The target is ribonuclease P protein component 4 from Nanoarchaeota: MKQKKSKYIYDNIAIDRIRYLYKLSIENIDNIDLSRRYIFILWKIKNKARIRLPDDIRNKFCKRCYTPWIIGKTLRIRIRKGRIIYSCLYCGKVKRFIIRKNLKNI

The starting antibody Fv, numbered sequentially along each chain: VH: QVQLLQSGAELVRPGASVTLSCKASGYTFTSYDMHWVKQTPVRGLDWIGAFLVGIGGSASNQKVKGRAILTADKSSSTAYMELRSLTSEDSAVYYCTRSRPGGALDVWGTGTTVTVSS VL: DVLMTQTPLSLPVSLGGQASISCRSSQSLDDDDGYNDLEWYLQKPGQSPKLLIYKVSNRFSGVPDRFSGSGSGTDFTLKISRVETEDLGVYYCFQYPFPSGTFGGGTKLEIK

Co-folded model of the target and the binder:
Amino acid sequence: MKQKKSKYIYDNIAIDRIRYLYKLSIENIDNIDLSRRYIFILWKIKNKARIRLPDDIRNKFCKRCYTPWIIGKTLRIRIRKGRIIYSCLYCGKVKRFIIRKNLKNI
Amino acid sequence: QVQLLQSGAELVRPGASVTLSCKASGYTFTSYDMHWVKQTPVRGLDWIGAFLVGIGGSASNQKVKGRAILTADKSSSTAYMELRSLTSEDSAVYYCTRSRPGGALDVWGTGTTVTVSS
Amino acid sequence: DVLMTQTPLSLPVSLGGQASISCRSSQSLDDDDGYNDLEWYLQKPGQSPKLLIYKVSNRFSGVPDRFSGSGSGTDFTLKISRVETEDLGVYYCFQYPFPSGTFGGGTKLEIK
């Protein structure tokens, strides 16, 4: 059946477009609205293709305001009580990652 | 002083289209997203979609996809929603409401009543 | 898409009493960020909705401290202590993980 090969091909094309758009967003960080537009487009591609974002991109932008995250410019990171706390400096959204539970499972 | 002024009531026939407007004042229009919310007595509030004014994109819920066109004119600080192929189920009060990107719906318009009748 | 279920649909309360409104989501709101973006709105009769609570528990400007929000995961609660006549109306929970937003079905707060 050609359906499995077609889905694989479409997913790879979508991933390539997503990586290119992410690169453009970072290159244009000094024009934050344009940078956010690139993230918005890649998010729409990801949702239409119903795929998971590449691991190296997945946590590198704000899912509420589509701001790419650059530590010290658009992102603040703090470590508190066994958690990593990301704060989007554009919209104030906070994202937490639990560290110590993951380390126990290694 | 922040205000969202909505267009007046609309009486339309089934199958027609309607365009609702929402004129913003008292703030920087491009710094906020504009949302549209439908209200009926039976279903209460239904989020229709948003236009991301700063980046020029839109999204809408699946029930109105293809029928709801969300736009804005930055020069007049006015957001628009066009609803196409109207049915009686589209009879409702429609609100515009703003948010900061990633923020809550902090200012609401007064609503526009749309009546779809044979 | 995420479904938001509010209970109860109607909540009679005595003046000065306490009200508790529940909102449940079909999916956990915690999975992506460690904080929930759940909001509460009040619509008084004949008025547009107004923002009460954002990010689960933060009161919007001008909202009295007798309103409090709490919850995590799929379960969220709005509590109103010392209910007053100006608190009457329909309460809605809302979440907006772009690209879609969803309101709960509403809870009408009314006097016994």

All structures and binding outcomes here come from computed predictions of the interface, not from measurements.

In the first trial, heavy Pro101→Ile + light Tyr35→Trp + light Glu39→Pro made the antibody a poorer predicted binder. Heavy Pro101, in CDR-H3, had rested against target Arg36, Cys65 and Tyr90, and light Glu39 had formed a salt bridge with target Arg64. Light Tyr35 had no consistent contact. The variant could not be placed reliably, so the lost proline and lost charge were only suspects.

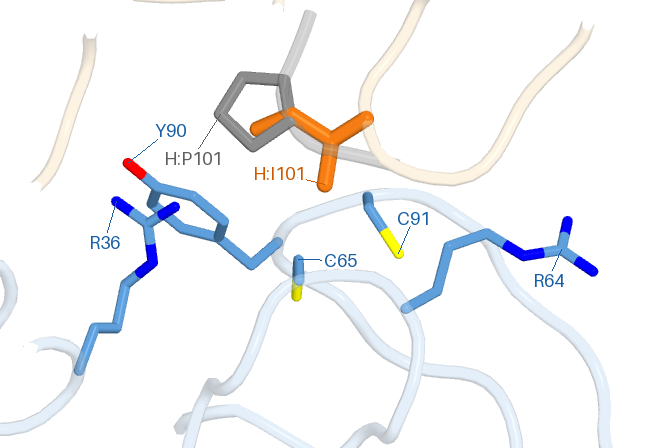
Heavy Pro101→Ile near target Arg36, Cys65 and Tyr90, with the old side chain gray, the new one orange and target residues blue. Here and below, any dashes link polar atoms that lie close in one sampled model; only those that persist from model to model count as bonds in the text.

Versus the baseline, light Gly34→Asp + light Phe98→Pro was predicted to be the stronger binder. The new aspartate in CDR-L1 reached target Lys95, which the glycine had not, adding an acid beside a basic strand. In CDR-L3, the proline traded phenylalanine's contacts with target Phe40 and Trp43 for Lys63 and Arg64, while keeping Tyr66. Either change could have been responsible, and both entered the baseline.

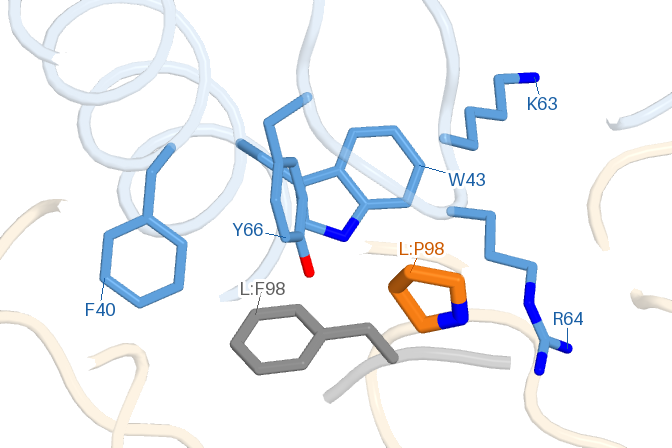
Light Phe98→Pro with target Phe40, Trp43, Lys63, Arg64 and Tyr66.

Next came heavy Ile55→Arg + light Asp32→Arg + light Asp37→Trp, and predicted binding worsened sharply. Heavy Ile55, in CDR-H2, had lain along the target's helical Asp33, Arg36, Arg37 and Phe40. Light Asp32 had paired with target Lys63, and light Asp37 with Arg64 and Lys93. No dependable pose emerged, but removing acids and adding arginines plausibly clashed with such a positive surface.

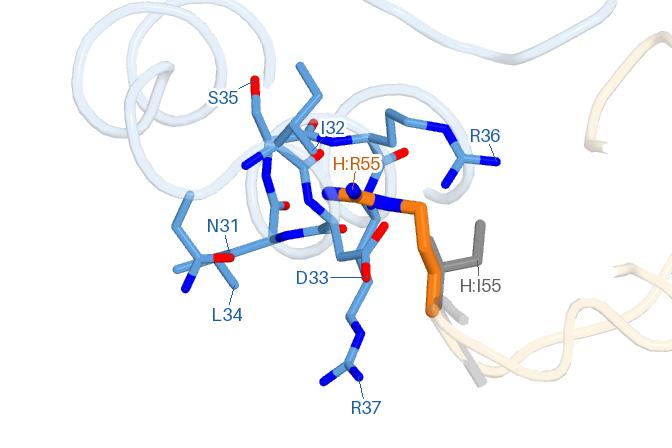
Heavy Ile55→Arg, laid onto the earlier design's pose, near target Asp33, Arg36 and Arg37.

With heavy Gly57→Trp + light Asp33→Glu, modelled affinity also dropped steeply. The glycine had only grazed target Phe40, while the aspartate had formed a salt bridge with target Lys95. Glutamate preserves that charge, so fitting tryptophan into a glycine's space looked the harsher change. Without a trustworthy pose or separate tests, that remained a guess.

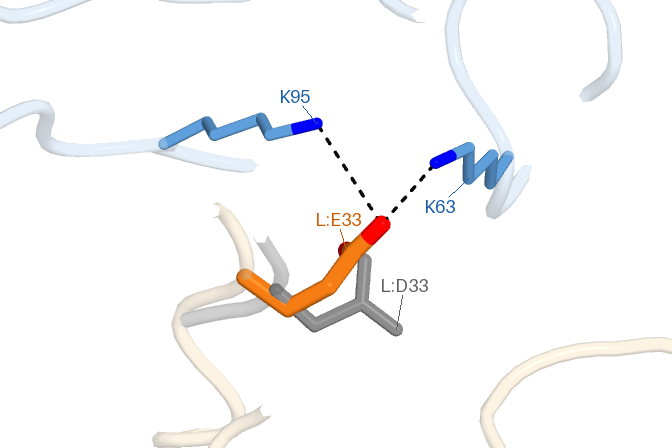
Light Asp33→Glu with target Lys63 and Lys95.

For heavy Gly54→Arg, predicted affinity stayed about level. The glycine in CDR-H2 had scarcely reached target Asp33, whereas the arginine lay against it and formed a salt bridge. The charges matched, but an exposed ion pair may only repay the cost of shedding water and ordering a long side chain. The baseline was unchanged.

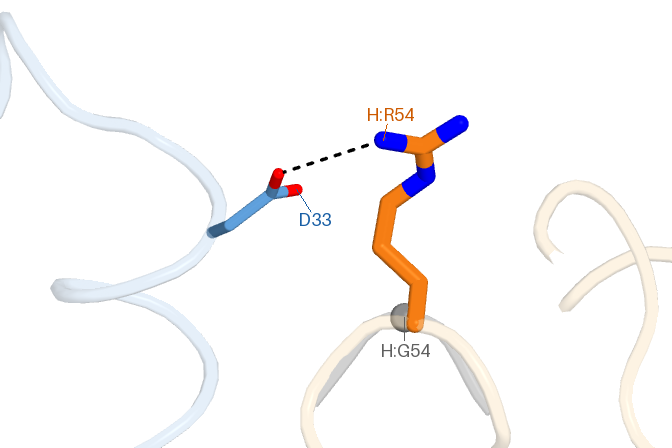
Heavy Gly54→Arg beside target Asp33.

The light Asp30→Glu + light Asn36→Leu + light Tyr96→Gln variant was expected to bind about as tightly as the baseline. Positions 30 and 36 lost faint contacts, the first with target Trp43 and the second with Lys93, Val94 and Arg96. Glutamine at 96 only brushed target Arg64, where tyrosine had sat snugly. These contacts seemed dispensable, unless the effects cancelled, and none of the mutations was kept.

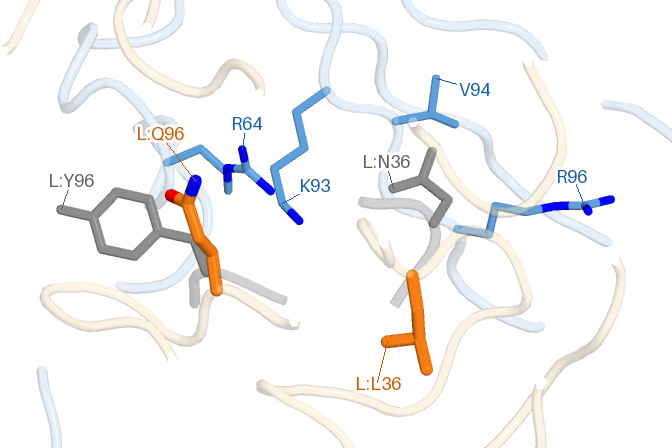
Light Tyr96→Gln and light Asn36→Leu with target Arg64, Lys93, Val94 and Arg96.

Light Pro99→Met made the antibody a far better predicted binder. The proline in CDR-L3 had just skimmed target Trp43 and Asn47. Methionine settled against the helical Phe40, Trp43 and Lys44 and made a hydrogen bond involving the backbone with target Tyr66, although light Pro98 lost touch with Arg64. A flexible, nonpolar side chain probably suited the aromatic rings and the lysine's hydrocarbon stem. This became the baseline.

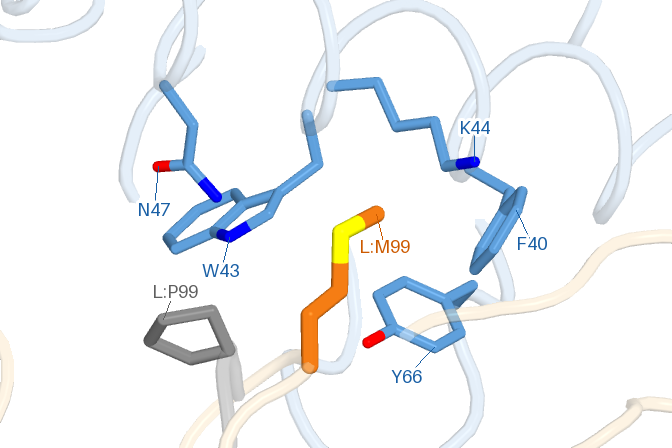
Light Pro99→Met with target Phe40, Trp43, Lys44, Asn47 and Tyr66.

Light Tyr96→Trp gave a much weaker binder in the prediction. Tryptophan kept only a glancing contact with target Arg64, while light Asp37 moved into closer contact with that arginine. Glutamine had loosened the same contact without an evident penalty, albeit among other mutations, so the larger ring may have disturbed its surroundings. The contacts alone did not explain so large a loss.

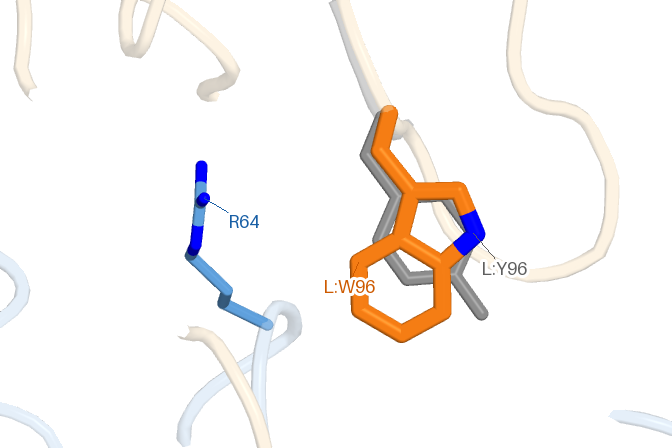
Light Tyr96→Trp beside target Arg64.

The following trial combined heavy Gly54→Tyr + light Asp30→Lys + light Asp31→Trp, and computed binding deteriorated badly. The original residues had sat at the fringes of target Asp33, Trp43 and Arg58, respectively. The variant's placement was too uncertain to read. Added bulk could have mattered, as could making CDR-L1 less negative opposite a basic target.

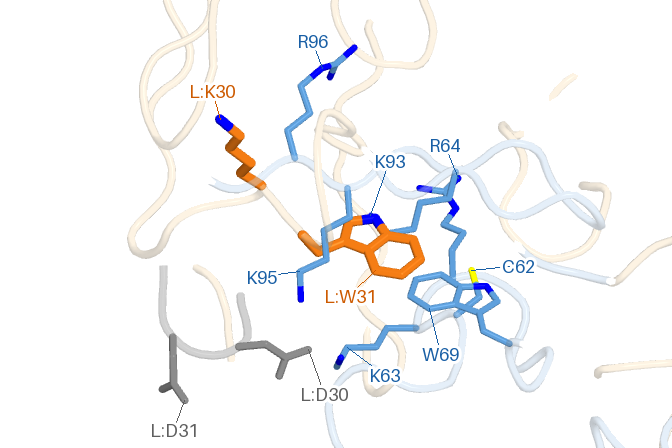
Light Asp31→Trp and light Asp30→Lys, laid onto the earlier design's pose, near target Lys63, Arg64, Trp69 and Lys95.

Heavy Gly54→Arg was tried again, now with light Met99 present, and predicted affinity was roughly maintained. Arginine once more turned a marginal contact with target Asp33 into close packing and a salt bridge. That pairing was again not enough by itself, and the baseline stood.

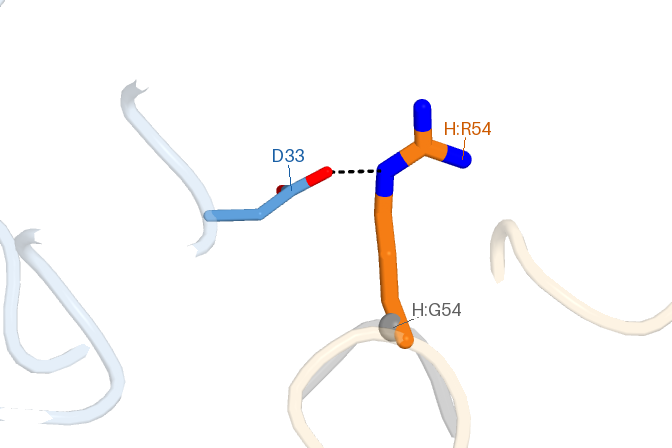
Heavy Gly54→Arg with target Asp33.

For heavy Gly102→Arg + light Pro98→Phe, expected affinity fell a long way. Heavy Gly102 had made a backbone hydrogen bond to target Arg64, and light Pro98 had nestled against target Trp43, Lys63 and Tyr66. No reliable complex was obtained. An arginine so near Arg64 could have been repelled, but its effect could not be separated from that of restoring phenylalanine.

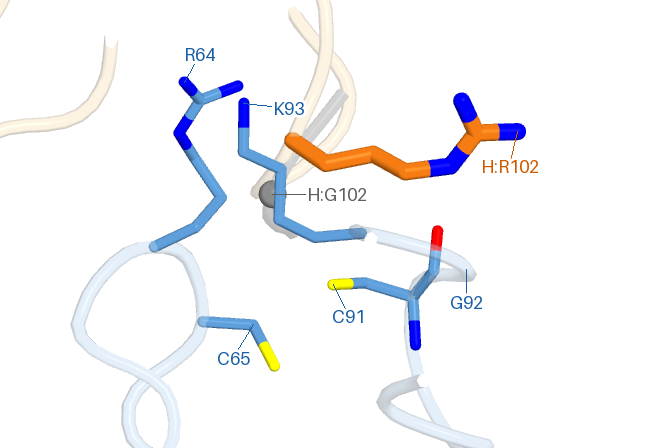
Heavy Gly102→Arg near target Arg64, Cys65, Cys91, Gly92 and Lys93.

Heavy Gly102→Gln + light Met99→Glu was predicted to bind much less tightly than the baseline. Glutamine preserved the backbone bond to target Arg64. Glutamate stayed against target Trp43 and Lys44, gaining a salt bridge to the lysine and a hydrogen bond to Asn47, but gave up Phe40 and Tyr66.

Elsewhere, heavy Pro101 shifted from target Arg36 and Tyr90 toward Arg64 and Cys91. Light Glu39 lost its salt bridge to target Arg64, while light Asp32 gained one to Arg58. The new polar contacts apparently did not make up for the lost packing and rearrangement.

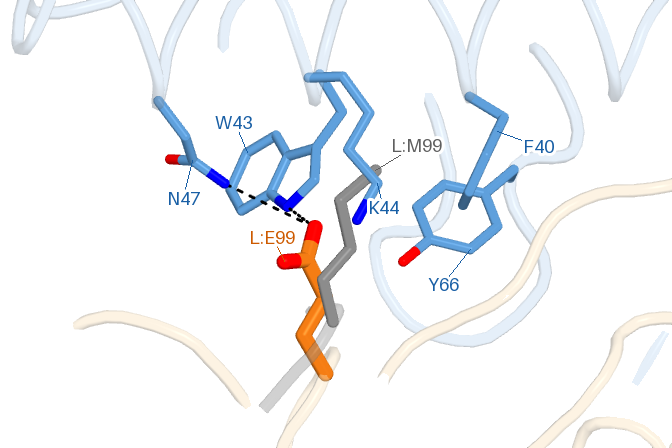
Light Met99→Glu with target Phe40, Trp43, Lys44, Asn47 and Tyr66.

Heavy Val53→Pro + heavy Gly54→Arg + light Asp31→Ala yielded a better predicted binder. Arginine made its familiar salt bridge with target Asp33. Position 53 had no lasting contact before or after, and alanine gave up a slight touch on target Arg58. Since arginine alone had been neutral, the gain seemed to need at least one companion, perhaps proline stiffening CDR-H2. The contacts did not settle this, and all three were carried forward.

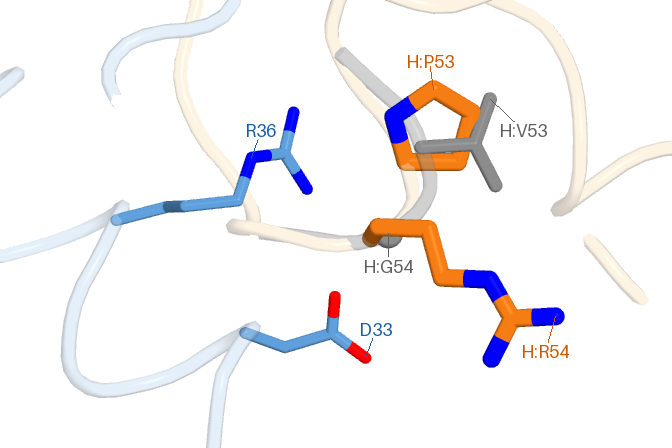
Heavy Gly54→Arg and heavy Val53→Pro near target Asp33 and Arg36.

Against this new baseline, light Asp33→Gly + light Pro98→Phe was the weaker binder as modelled. Position 33 stayed loosely near target Lys95 and Arg96, now also grazing Phe97, but without its charge. Phenylalanine kept target Trp43 and Lys63 and lost Tyr66. Light Asn36 gained a backbone hydrogen bond with target Val94, while heavy Ile55 slipped off target Asp33. The result fitted a preference for proline at 98 without isolating it.

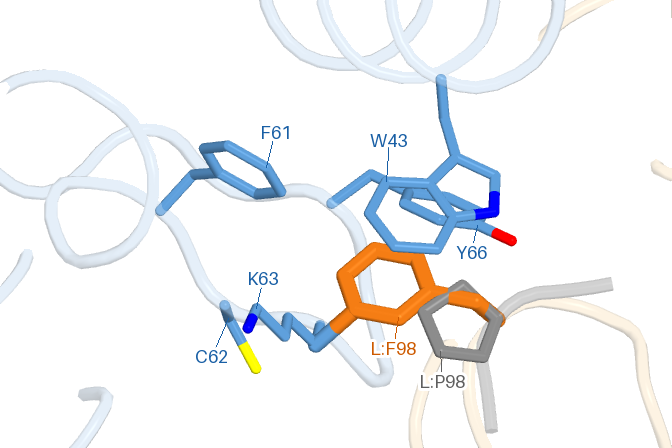
Light Pro98→Phe with target Trp43, Lys63 and Tyr66.

With heavy Ser58→Leu + light Asp32→Glu + light Met99→Arg, predicted binding suffered heavily. Leucine retained the backbone hydrogen bond to target Lys44. Glutamate kept the Arg58 salt bridge and Phe97 contact, adding hydrogen bonds with target Asn59 and Lys95, and light Lys55 drew closer to target Gly92. Arginine, however, abandoned target Phe40, Trp43, Lys44 and Tyr66 for Asn47, making the loss of methionine the likeliest cause.

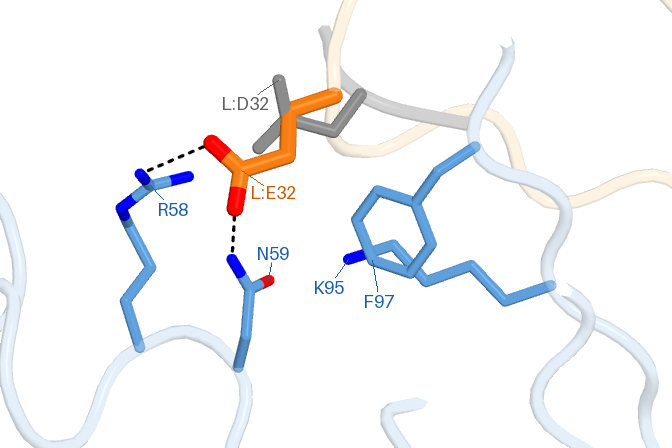
Light Asp32→Glu with target Arg58, Asn59, Lys95 and Phe97.

Heavy Pro101→Met lowered computed affinity severely. The proline had rested on target Tyr90, and the variant had no credible pose. Isoleucine here had also been part of a weaker design, suggesting that hydrophobicity was not enough and that proline's ring helped to shape CDR-H3.

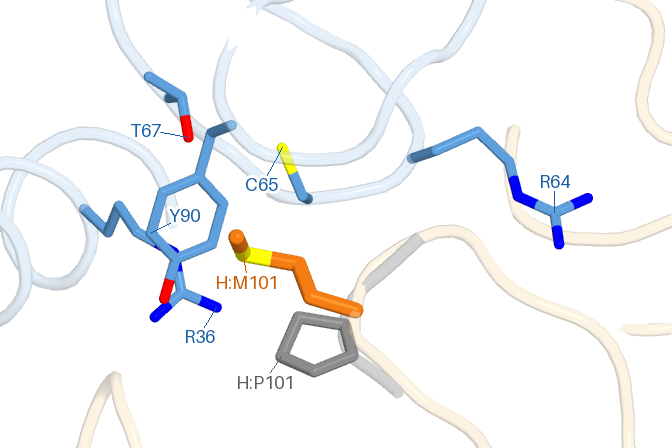
Heavy Pro101→Met, laid onto the earlier design's pose, near target Arg36, Arg64, Cys65 and Tyr90.

The best design carried heavy Val53→Pro + heavy Gly54→Arg + light Asp31→Ala + light Gly34→Asp + light Phe98→Pro + light Pro99→Met. It had a confidently modelled interface and was predicted to bind far better than the start.

Its sequence: VH: QVQLLQSGAELVRPGASVTLSCKASGYTFTSYDMHWVKQTPVRGLDWIGAFLPRIGGSASNQKVKGRAILTADKSSSTAYMELRSLTSEDSAVYYCTRSRPGGALDVWGTGTTVTVSS VL: DVLMTQTPLSLPVSLGGQASISCRSSQSLDADDDYNDLEWYLQKPGQSPKLLIYKVSNRFSGVPDRFSGSGSGTDFTLKISRVETEDLGVYYCFQYPPMSGTFGGGTKLEIK

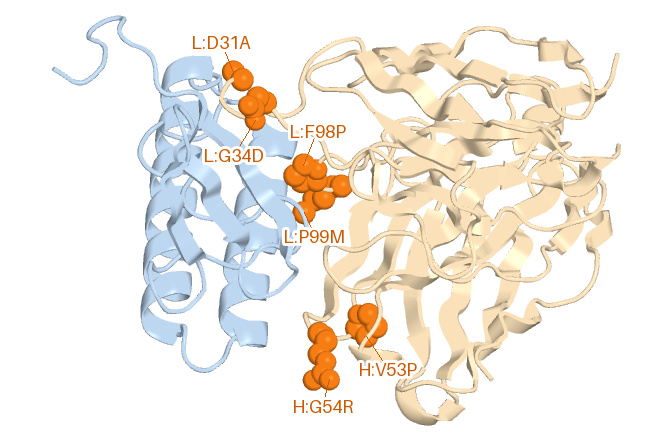
The whole final complex, with the target pale blue, the binder pale orange and side chains that differ from the start as orange spheres.

The predictions favored nonpolar cover for the target's Phe40, Trp43 and Tyr66. Methionine at light 99 was the clearest single gain, with heavy Leu52, heavy Ile55 and light Pro98 completing that surface. They also favored keeping proline at heavy 101 against target Tyr90, and designs with glycine at heavy 102, whose backbone bonded to target Arg64.

On the target's basic side, the preferred designs kept acids: light Asp37 and Glu39 for Arg64, Asp37 also for Lys93, and light Asp32 for Arg58. Arginine at heavy 54 matched target Asp33 but brought no predicted gain alone. The changes to avoid were tryptophan at light 96, methionine at heavy 101 and, on evidence from combined mutations only, charged residues at light 99 or bulky and positive replacements for the CDR-L1 acids.